# Mutations in a minibinder against an SMI1/KNR4 family protein

A cysteine, set in a loop rich in aspartate, arginine and histidine, marked the site on this target, an SMI1/KNR4 family protein from Sphaerotilaceae. A 66-residue minibinder faced the site with two helices. All structures and effects on binding described here came from computational prediction, and none was measured.

Target sequence: MIDPDDYAAQFGDLPVPAALQTLLRFQNEVGYGNYSEALTLSKEGRAGLRHGWSADPEFLARLVPFARATASGSFYALWNPDPSQPPMPDRWPVVVFGDEGGEWIVARDVRELLRVSTCDVEPCIDLDRVHFHRDEHRYRKTPGLDGYVEWLRERFQIAPVDDPEEILKAAQGEWQVAFERWANPILERG

Starting binder: ITLTQKNKLKKKWYAEFLAEQLKEYAESGSGGISDDRARYNVHLAFKDYFPARFKEEQGDAEVVVP

Structure prediction before any mutation:
Amino acid sequence: MIDPDDYAAQFGDLPVPAALQTLLRFQNEVGYGNYSEALTLSKEGRAGLRHGWSADPEFLARLVPFARATASGSFYALWNPDPSQPPMPDRWPVVVFGDEGGEWIVARDVRELLRVSTCDVEPCIDLDRVHFHRDEHRYRKTPGLDGYVEWLRERFQIAPVDDPEEILKAAQGEWQVAFERWANPILERG
Amino acid sequence: ITLTQKNKLKKKWYAEFLAEQLKEYAESGSGGISDDRARYNVHLAFKDYFPARFKEEQGDAEVVVP
Repeated sequence: MIDPDDYAAQFGDLPVPAALQTLLRFQNEVGYGNYSEALTLSKEGRAGLRHGWSADPEFLARLVPFARATASGSFYALWNPDPSQPPMPDRWPVVVFGDEGGEWIVARDVRELLRVSTCDVEPCIDLDRVHFHRDEHRYRKTPGLDGYVEWLRERFQIAPVDDPEEILKAAQGEWQVAFERWANPILERG
Repeated sequence: ITLTQKNKLKKKWYAEFLAEQLKEYAESGSGGISDDRARYNVHLAFKDYFPARFKEEQGDAEVVVP
């Protein structure tokens, strides 16, 4: 169970996306990890970014980690694509940061990430791509998934997906180059 | 070794490892295995491969965060 005020503190002075506040209440009711293998809201902090990517304040200021993506420690963060505009985190793209490396846009905003998460598998985050791979021999449907899908439909008018690949392609087509153009120079200087 | 240098090695070694593993899958006649399945298997194998090779080639070298 995560205290909503504690969760909101991760955003500092930024507005917390309403979808995340609503999902946190749902997660607190159904239990940690009981609705999707793809997504768990968490108090991530920035230690993962500092230790795996960069401690540069310019890098850290434009990213807000907000959820766990894999049991091994990969996480999702909101990326501010234009700091010259008033911050609207509910419209910011979502990047997954792989615990073994890899930094990939996976959704055009939080609502789209929720739709991606209905695929009910962890992302496989590689250094040359990301995909949500369902291992047919090992896949076991999360018991609360149907309730999550119905809740998403009722609250957000979000339809589920079995394979989010087209969403990933569209989100990356819009944002991945811009993200890399911003991030890569920072990461290259050490 | 800096964090940037370590991450560059990881990317280089991943590209090499992936190419070799996919070649081996193609040569072994694994006609029923999908490209996604093969890449998932590489993903899992690389998680063990990288730290082992890094320790072998870099020893106990410290990773420095700038």

Each candidate carried one mutation and was compared with the incumbent, the best design up to that point.

## Y40R

Y40R, in the binder's second helix, was predicted to impair binding severely. Tyr40 had rested against the target's Cys124 and His133, whereas the arginine candidate could not be placed on the target with confidence. A flat aromatic ring suits a sulfur atom and a histidine ring as neighbours, and a flexible, charged chain probably could not cover that surface in the same way.

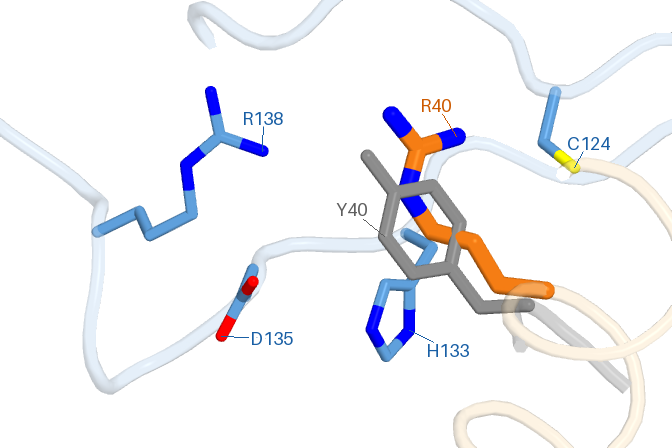
Y40R laid onto the incumbent's pose, with the old side chain in gray, the new one in orange, and target residues Cys124, His133, Asp135 and Arg138 in blue. Throughout, dashed lines are the polar contacts of just the one model drawn; only those that persist from model to model count as bonds in the text.

## K11M

With K11M, in the first helix, predicted affinity decreased sharply. Binder Lys11 had lain against the target's Leu127, and no reliable arrangement emerged with methionine. Methionine would normally suit a leucine neighbour, so that contact did not explain the loss; the missing positive charge may have mattered at a site with many acidic residues.

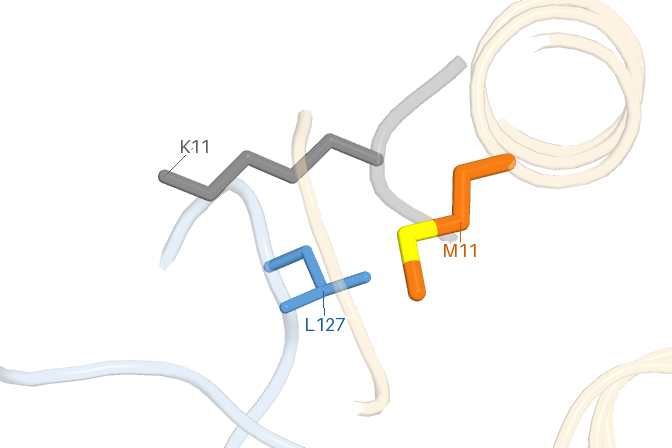
K11M overlaid on the incumbent's pose, beside target Leu127.

## E20R

The first-helix mutation E20R was predicted to improve binding, and this candidate became the incumbent. Neither glutamate nor arginine kept up any contact with the target here, so no direct interaction accounted for the gain. Reversing the charge may have made the binder a better overall match for an acidic target.

The modelled interface also shifted. Binder Lys11 moved from the target's Leu127 to a niche formed by Gly52, Trp53, Glu100 and Gly101. Binder Asn7 switched its hydrogen bond from the backbone of target Gly52 to that of His51, and binder Tyr14 switched its own from target Asp128 to Asp126. Arg20 was carried forward.

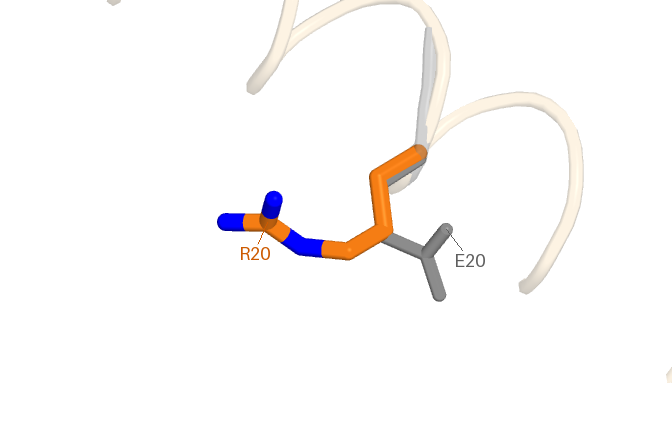
E20R with the old binder laid onto the new pose, and no target residue near enough to be drawn.

## N7S

N7S gave a much poorer predicted binder. Asn7, in the binder's first helix, had formed a hydrogen bond to the backbone of target His51; with serine, the binder's position became uncertain. Serine can also form hydrogen bonds, but it is shorter and probably could not reach the same backbone group.

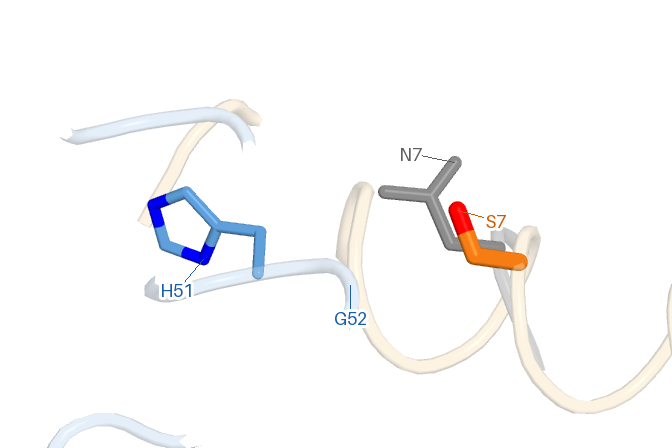
N7S superimposed on the incumbent's pose, with target His51 and Gly52.

## K11W

The K11W candidate was predicted to bind far worse. In the incumbent, Lys11 donated a hydrogen bond to the backbone of target Gly52 while fitting against Trp53, Glu100 and Gly101. Tryptophan yielded no dependable complex. Its rigid, neutral indole was presumably a poor substitute for a slim chain ending in a charged donor.

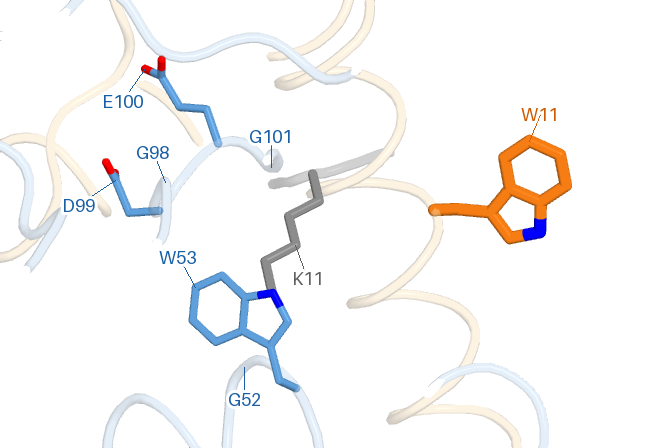
K11W laid onto the incumbent's pose, among target residues including Gly52, Trp53, Glu100 and Gly101.

## F46N

Predicted affinity decreased steeply with F46N, in the second helix. The ring of binder Phe46 had leaned on target Glu100, and the asparagine candidate found no well-defined position. A small polar amide offers much less surface than a phenyl ring and is less favorable in a helix, and either difference could have contributed.

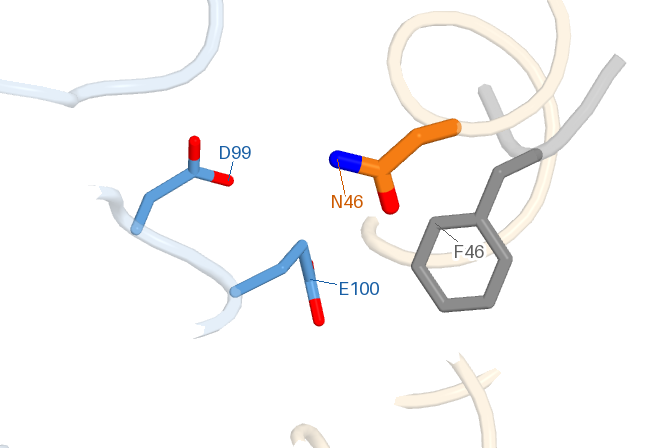
F46N next to target Asp99 and Glu100.

## Y14W

Y14W, in the first helix, was predicted to impair binding greatly. Binder Tyr14 had touched target Glu100 and formed a hydrogen bond with Asp126, but the tryptophan model was too uncertain to assign contacts. Aromatic character alone was apparently insufficient: tryptophan is wider, lacks the hydroxyl and points its own donor in another direction.

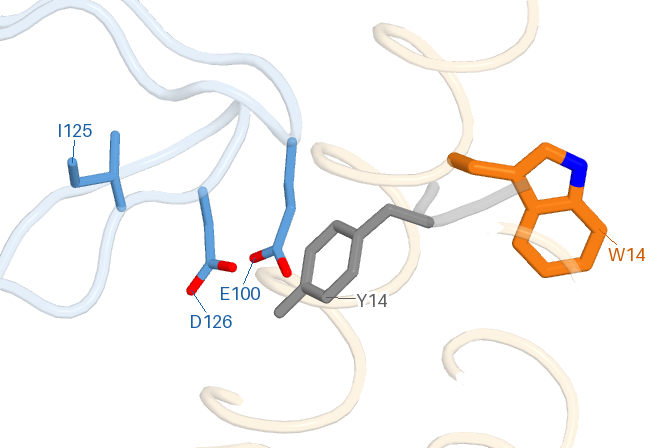
Y14W overlaid on the incumbent's pose, near target Glu100, Ile125 and Asp126.

## R37L

R37L, in the second helix, left predicted affinity about the same, and the incumbent stayed. Binder Arg37 had lain along target His133 and formed a salt bridge with Asp135, while leucine only grazed His133, Asp135 and Arg138. Elsewhere, binder Asp36 came against target His133, and binder Asn41 gained a hydrogen bond to target Arg138. These contacts may have offset the lost salt bridge, or the bridge may have contributed little to begin with.

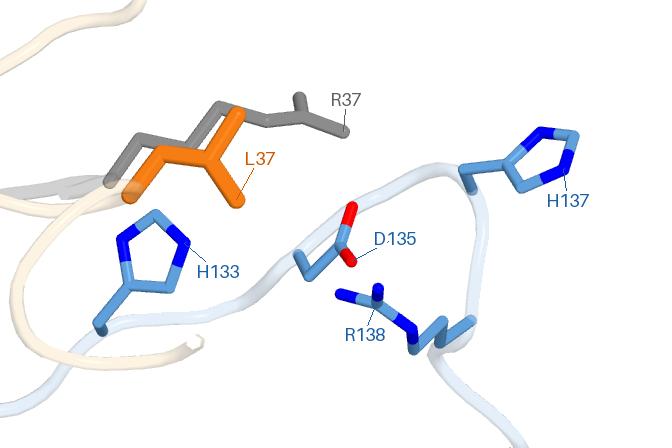
R37L with target His133, Asp135, His137 and Arg138.

## K11F

K11F produced a far poorer predicted binder. Lysine's hydrogen bond to target Gly52 and its fit beside Trp53 gave way to an unresolved binding mode. Phenylalanine might seem a natural partner for a tryptophan, but its side chain has neither a donor for the backbone nor a charge to complement target Glu100, which probably counted for more.

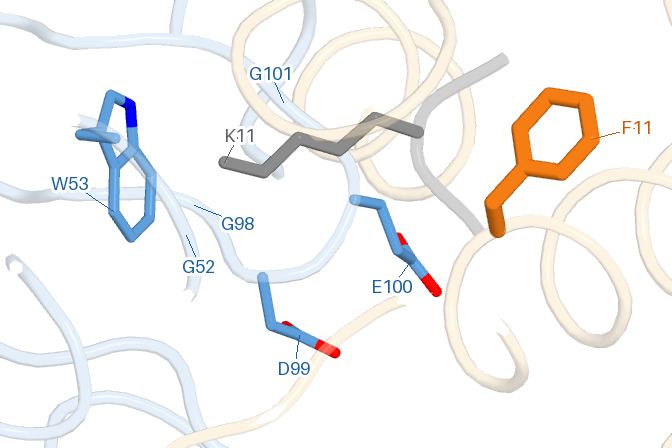
K11F set onto the incumbent's pose, with target Gly52, Trp53 and Gly98 through Gly101.

## N7L

With N7L, the design was predicted to bind much worse. Leucine is close to asparagine in size, but its side chain cannot make the hydrogen bond to the backbone of target His51, and the candidate had no convincing placement. Taken with the serine result, this suggested that binder position 7 needed both a polar group and enough reach.

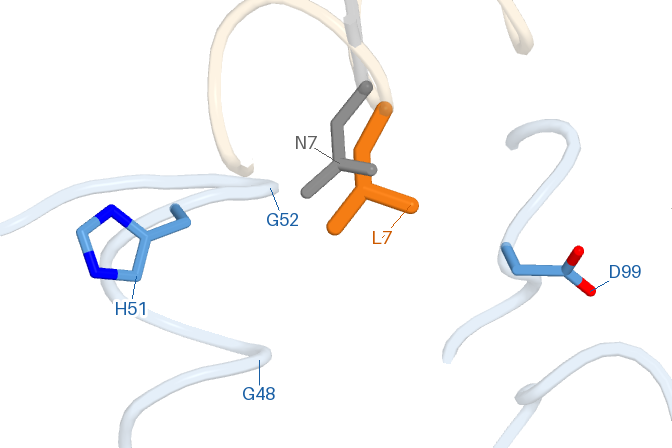
N7L laid onto the incumbent's pose, near target Gly48, His51, Gly52 and Asp99.

## R39N

A large decrease in predicted affinity followed R39N, in the second helix. Binder Arg39 had formed salt bridges with target Asp126 and Asp128 and had lain against His131 and Arg129, despite the latter's like charge. With asparagine, the complex could not be modelled reliably. The short, neutral amide probably lacked both the reach and the charge to engage the aspartates.

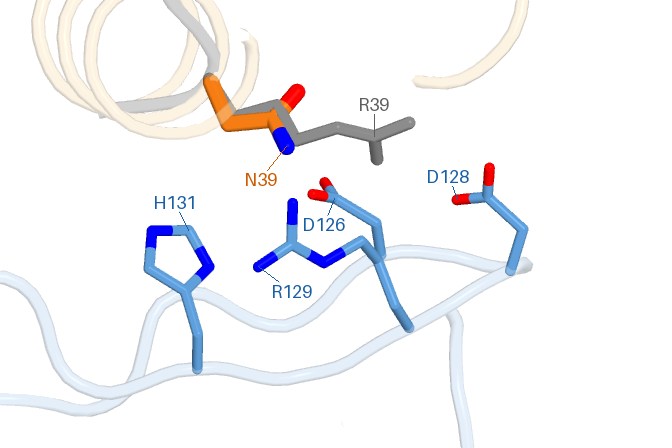
R39N superimposed on the incumbent's pose, facing target Asp126, Asp128, Arg129 and His131.

## R39Y

R39Y was predicted to impair binding heavily. It removed the binder's salt bridges to target Asp126 and Asp128, and no trustworthy interface took their place. Tyrosine offered bulk and a hydroxyl, and would have avoided repulsion from target Arg129. As with asparagine, the likeliest reading was that attraction to the aspartates had outweighed that repulsion.

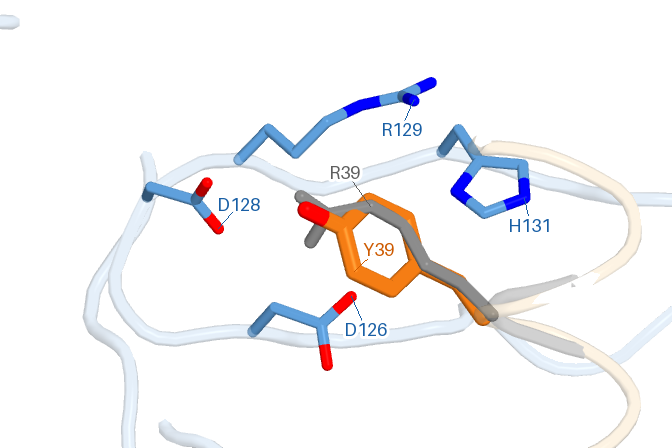
R39Y overlaid on the incumbent's pose, beside target Asp126, Asp128, Arg129 and His131.

## D36W

The second-helix candidate D36W was a much poorer predicted binder. Binder Asp36 had formed a salt bridge with target Arg129 and sat against His131, with which it also shared a backbone hydrogen bond. Tryptophan left the binder's placement in doubt, plausibly because it took away the arginine's charge partner and put a bulky ring where the chains approached closely.

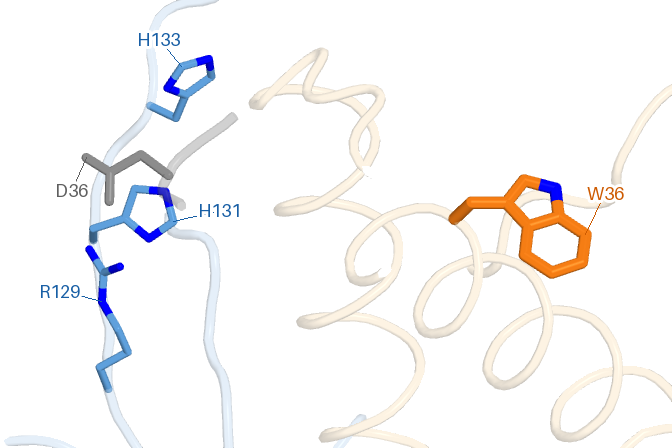
D36W laid onto the incumbent's pose, with target Arg129, His131 and His133.

## K11Y

Predicted affinity decreased greatly with K11Y. Where binder Lys11 had reached the backbone of target Gly52, tyrosine gave no settled set of contacts. Its hydroxyl can donate a hydrogen bond, but a neutral donor at the end of a rigid ring apparently could not stand in for lysine's mobile ammonium group.

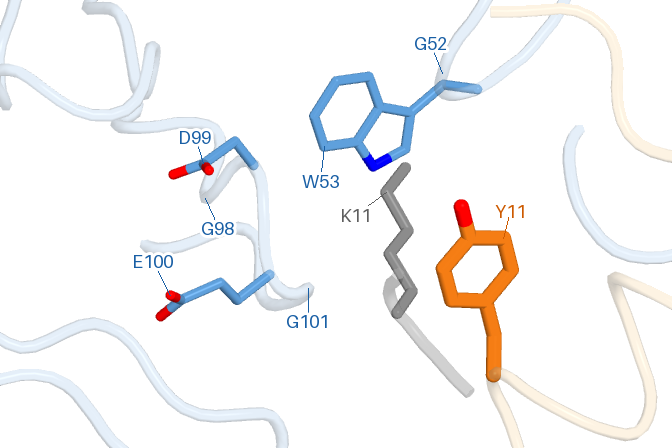
K11Y superimposed on the incumbent's pose, near target residues including Gly52, Trp53 and Glu100.

## K11H

The design carrying K11H was predicted to bind far worse. Lysine had occupied the niche between target Trp53 and Glu100, while the histidine candidate could not be positioned with any certainty. Histidine is shorter and mostly uncharged at neutral pH. Like methionine and the other rings tried here, it lacked a dependable positive charge, the simplest inference that covered all these losses.

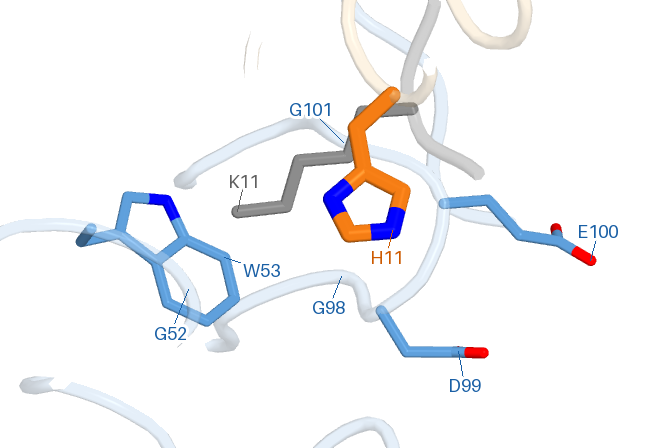
K11H set onto the incumbent's pose, among target Gly52, Trp53 and Gly98 through Gly101.

## D36K

D36K was predicted to impair binding drastically. The salt bridge from binder Asp36 to target Arg129 was no longer possible, and the modelled complex became unreliable. Lysine would be expected to repel that arginine. Since neutral tryptophan had also fared badly, losing the small acidic side chain was probably damaging in itself.

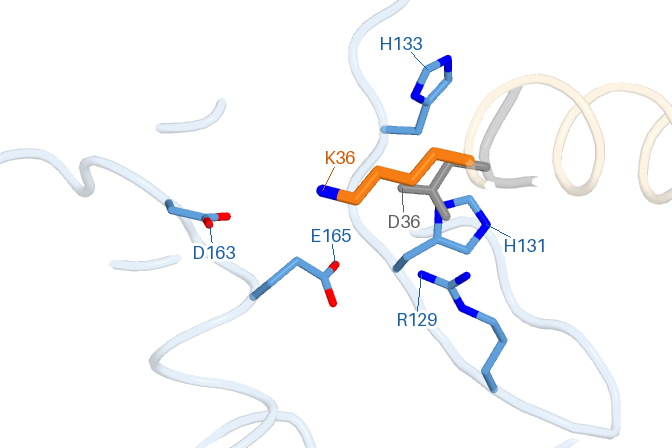
D36K with target Arg129, His131, His133, Asp163 and Glu165.

## H43K

Predicted affinity increased with H43K, in the second helix, and this candidate became the incumbent. Binder His43 had formed hydrogen bonds with target Glu100, Asp126 and the backbone of Ile125, while resting against Cys124 and Ile125. Lysine kept that packing and the backbone bond, and turned the links to Glu100 and Asp126 into salt bridges. Binder Tyr14 also settled against target Asp126. A full positive charge between the carboxylates probably suited this spot better than a largely neutral ring.

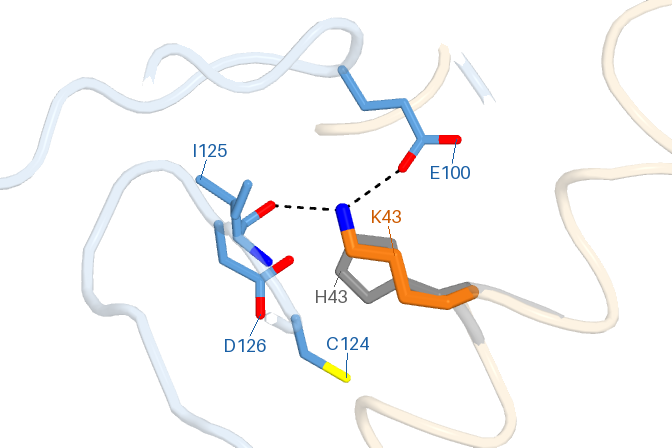
H43K among target Glu100, Cys124, Ile125 and Asp126.

## E20R+H43K

The best design overall carried E20R+H43K and was predicted to bind far better than the starting binder, with a confidently modelled interface.

Final binder: ITLTQKNKLKKKWYAEFLARQLKEYAESGSGGISDDRARYNVKLAFKDYFPARFKEEQGDAEVVVP

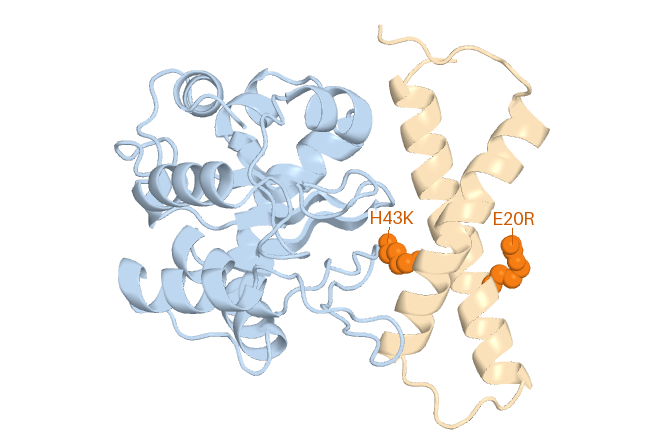
The whole final complex, with the target in pale blue, the binder in pale orange and the side chains changed by E20R+H43K as orange spheres.

## What the predictions favored

The predictions favored long, positively charged binder side chains facing the target's acidic loops: Lys43 between Glu100 and Asp126, Arg39 across Asp126 and Asp128, and Lys11 beside Glu100, reaching the Gly52 backbone. Arginine was also preferred to glutamate at binder position 20, without steady contact. Charge still had to match locally, since binder position 36, opposite target Arg129, favored aspartate.

Around these charges, the preferred binder kept the amide of Asn7 for the target's His51 backbone and the phenol of Tyr14 for target Asp126. It also kept aromatic rings at Tyr40, over target Cys124 and His133, and at Phe46, against target Glu100. Binder position 37 accepted leucine without predicted benefit.

The mutations to avoid, by these predictions, were those that removed the charge at binder positions 11, 36 or 39, shortened the side chain or removed its polarity at 7, enlarged the ring at 14, or traded the rings at 40 and 46 for polar side chains.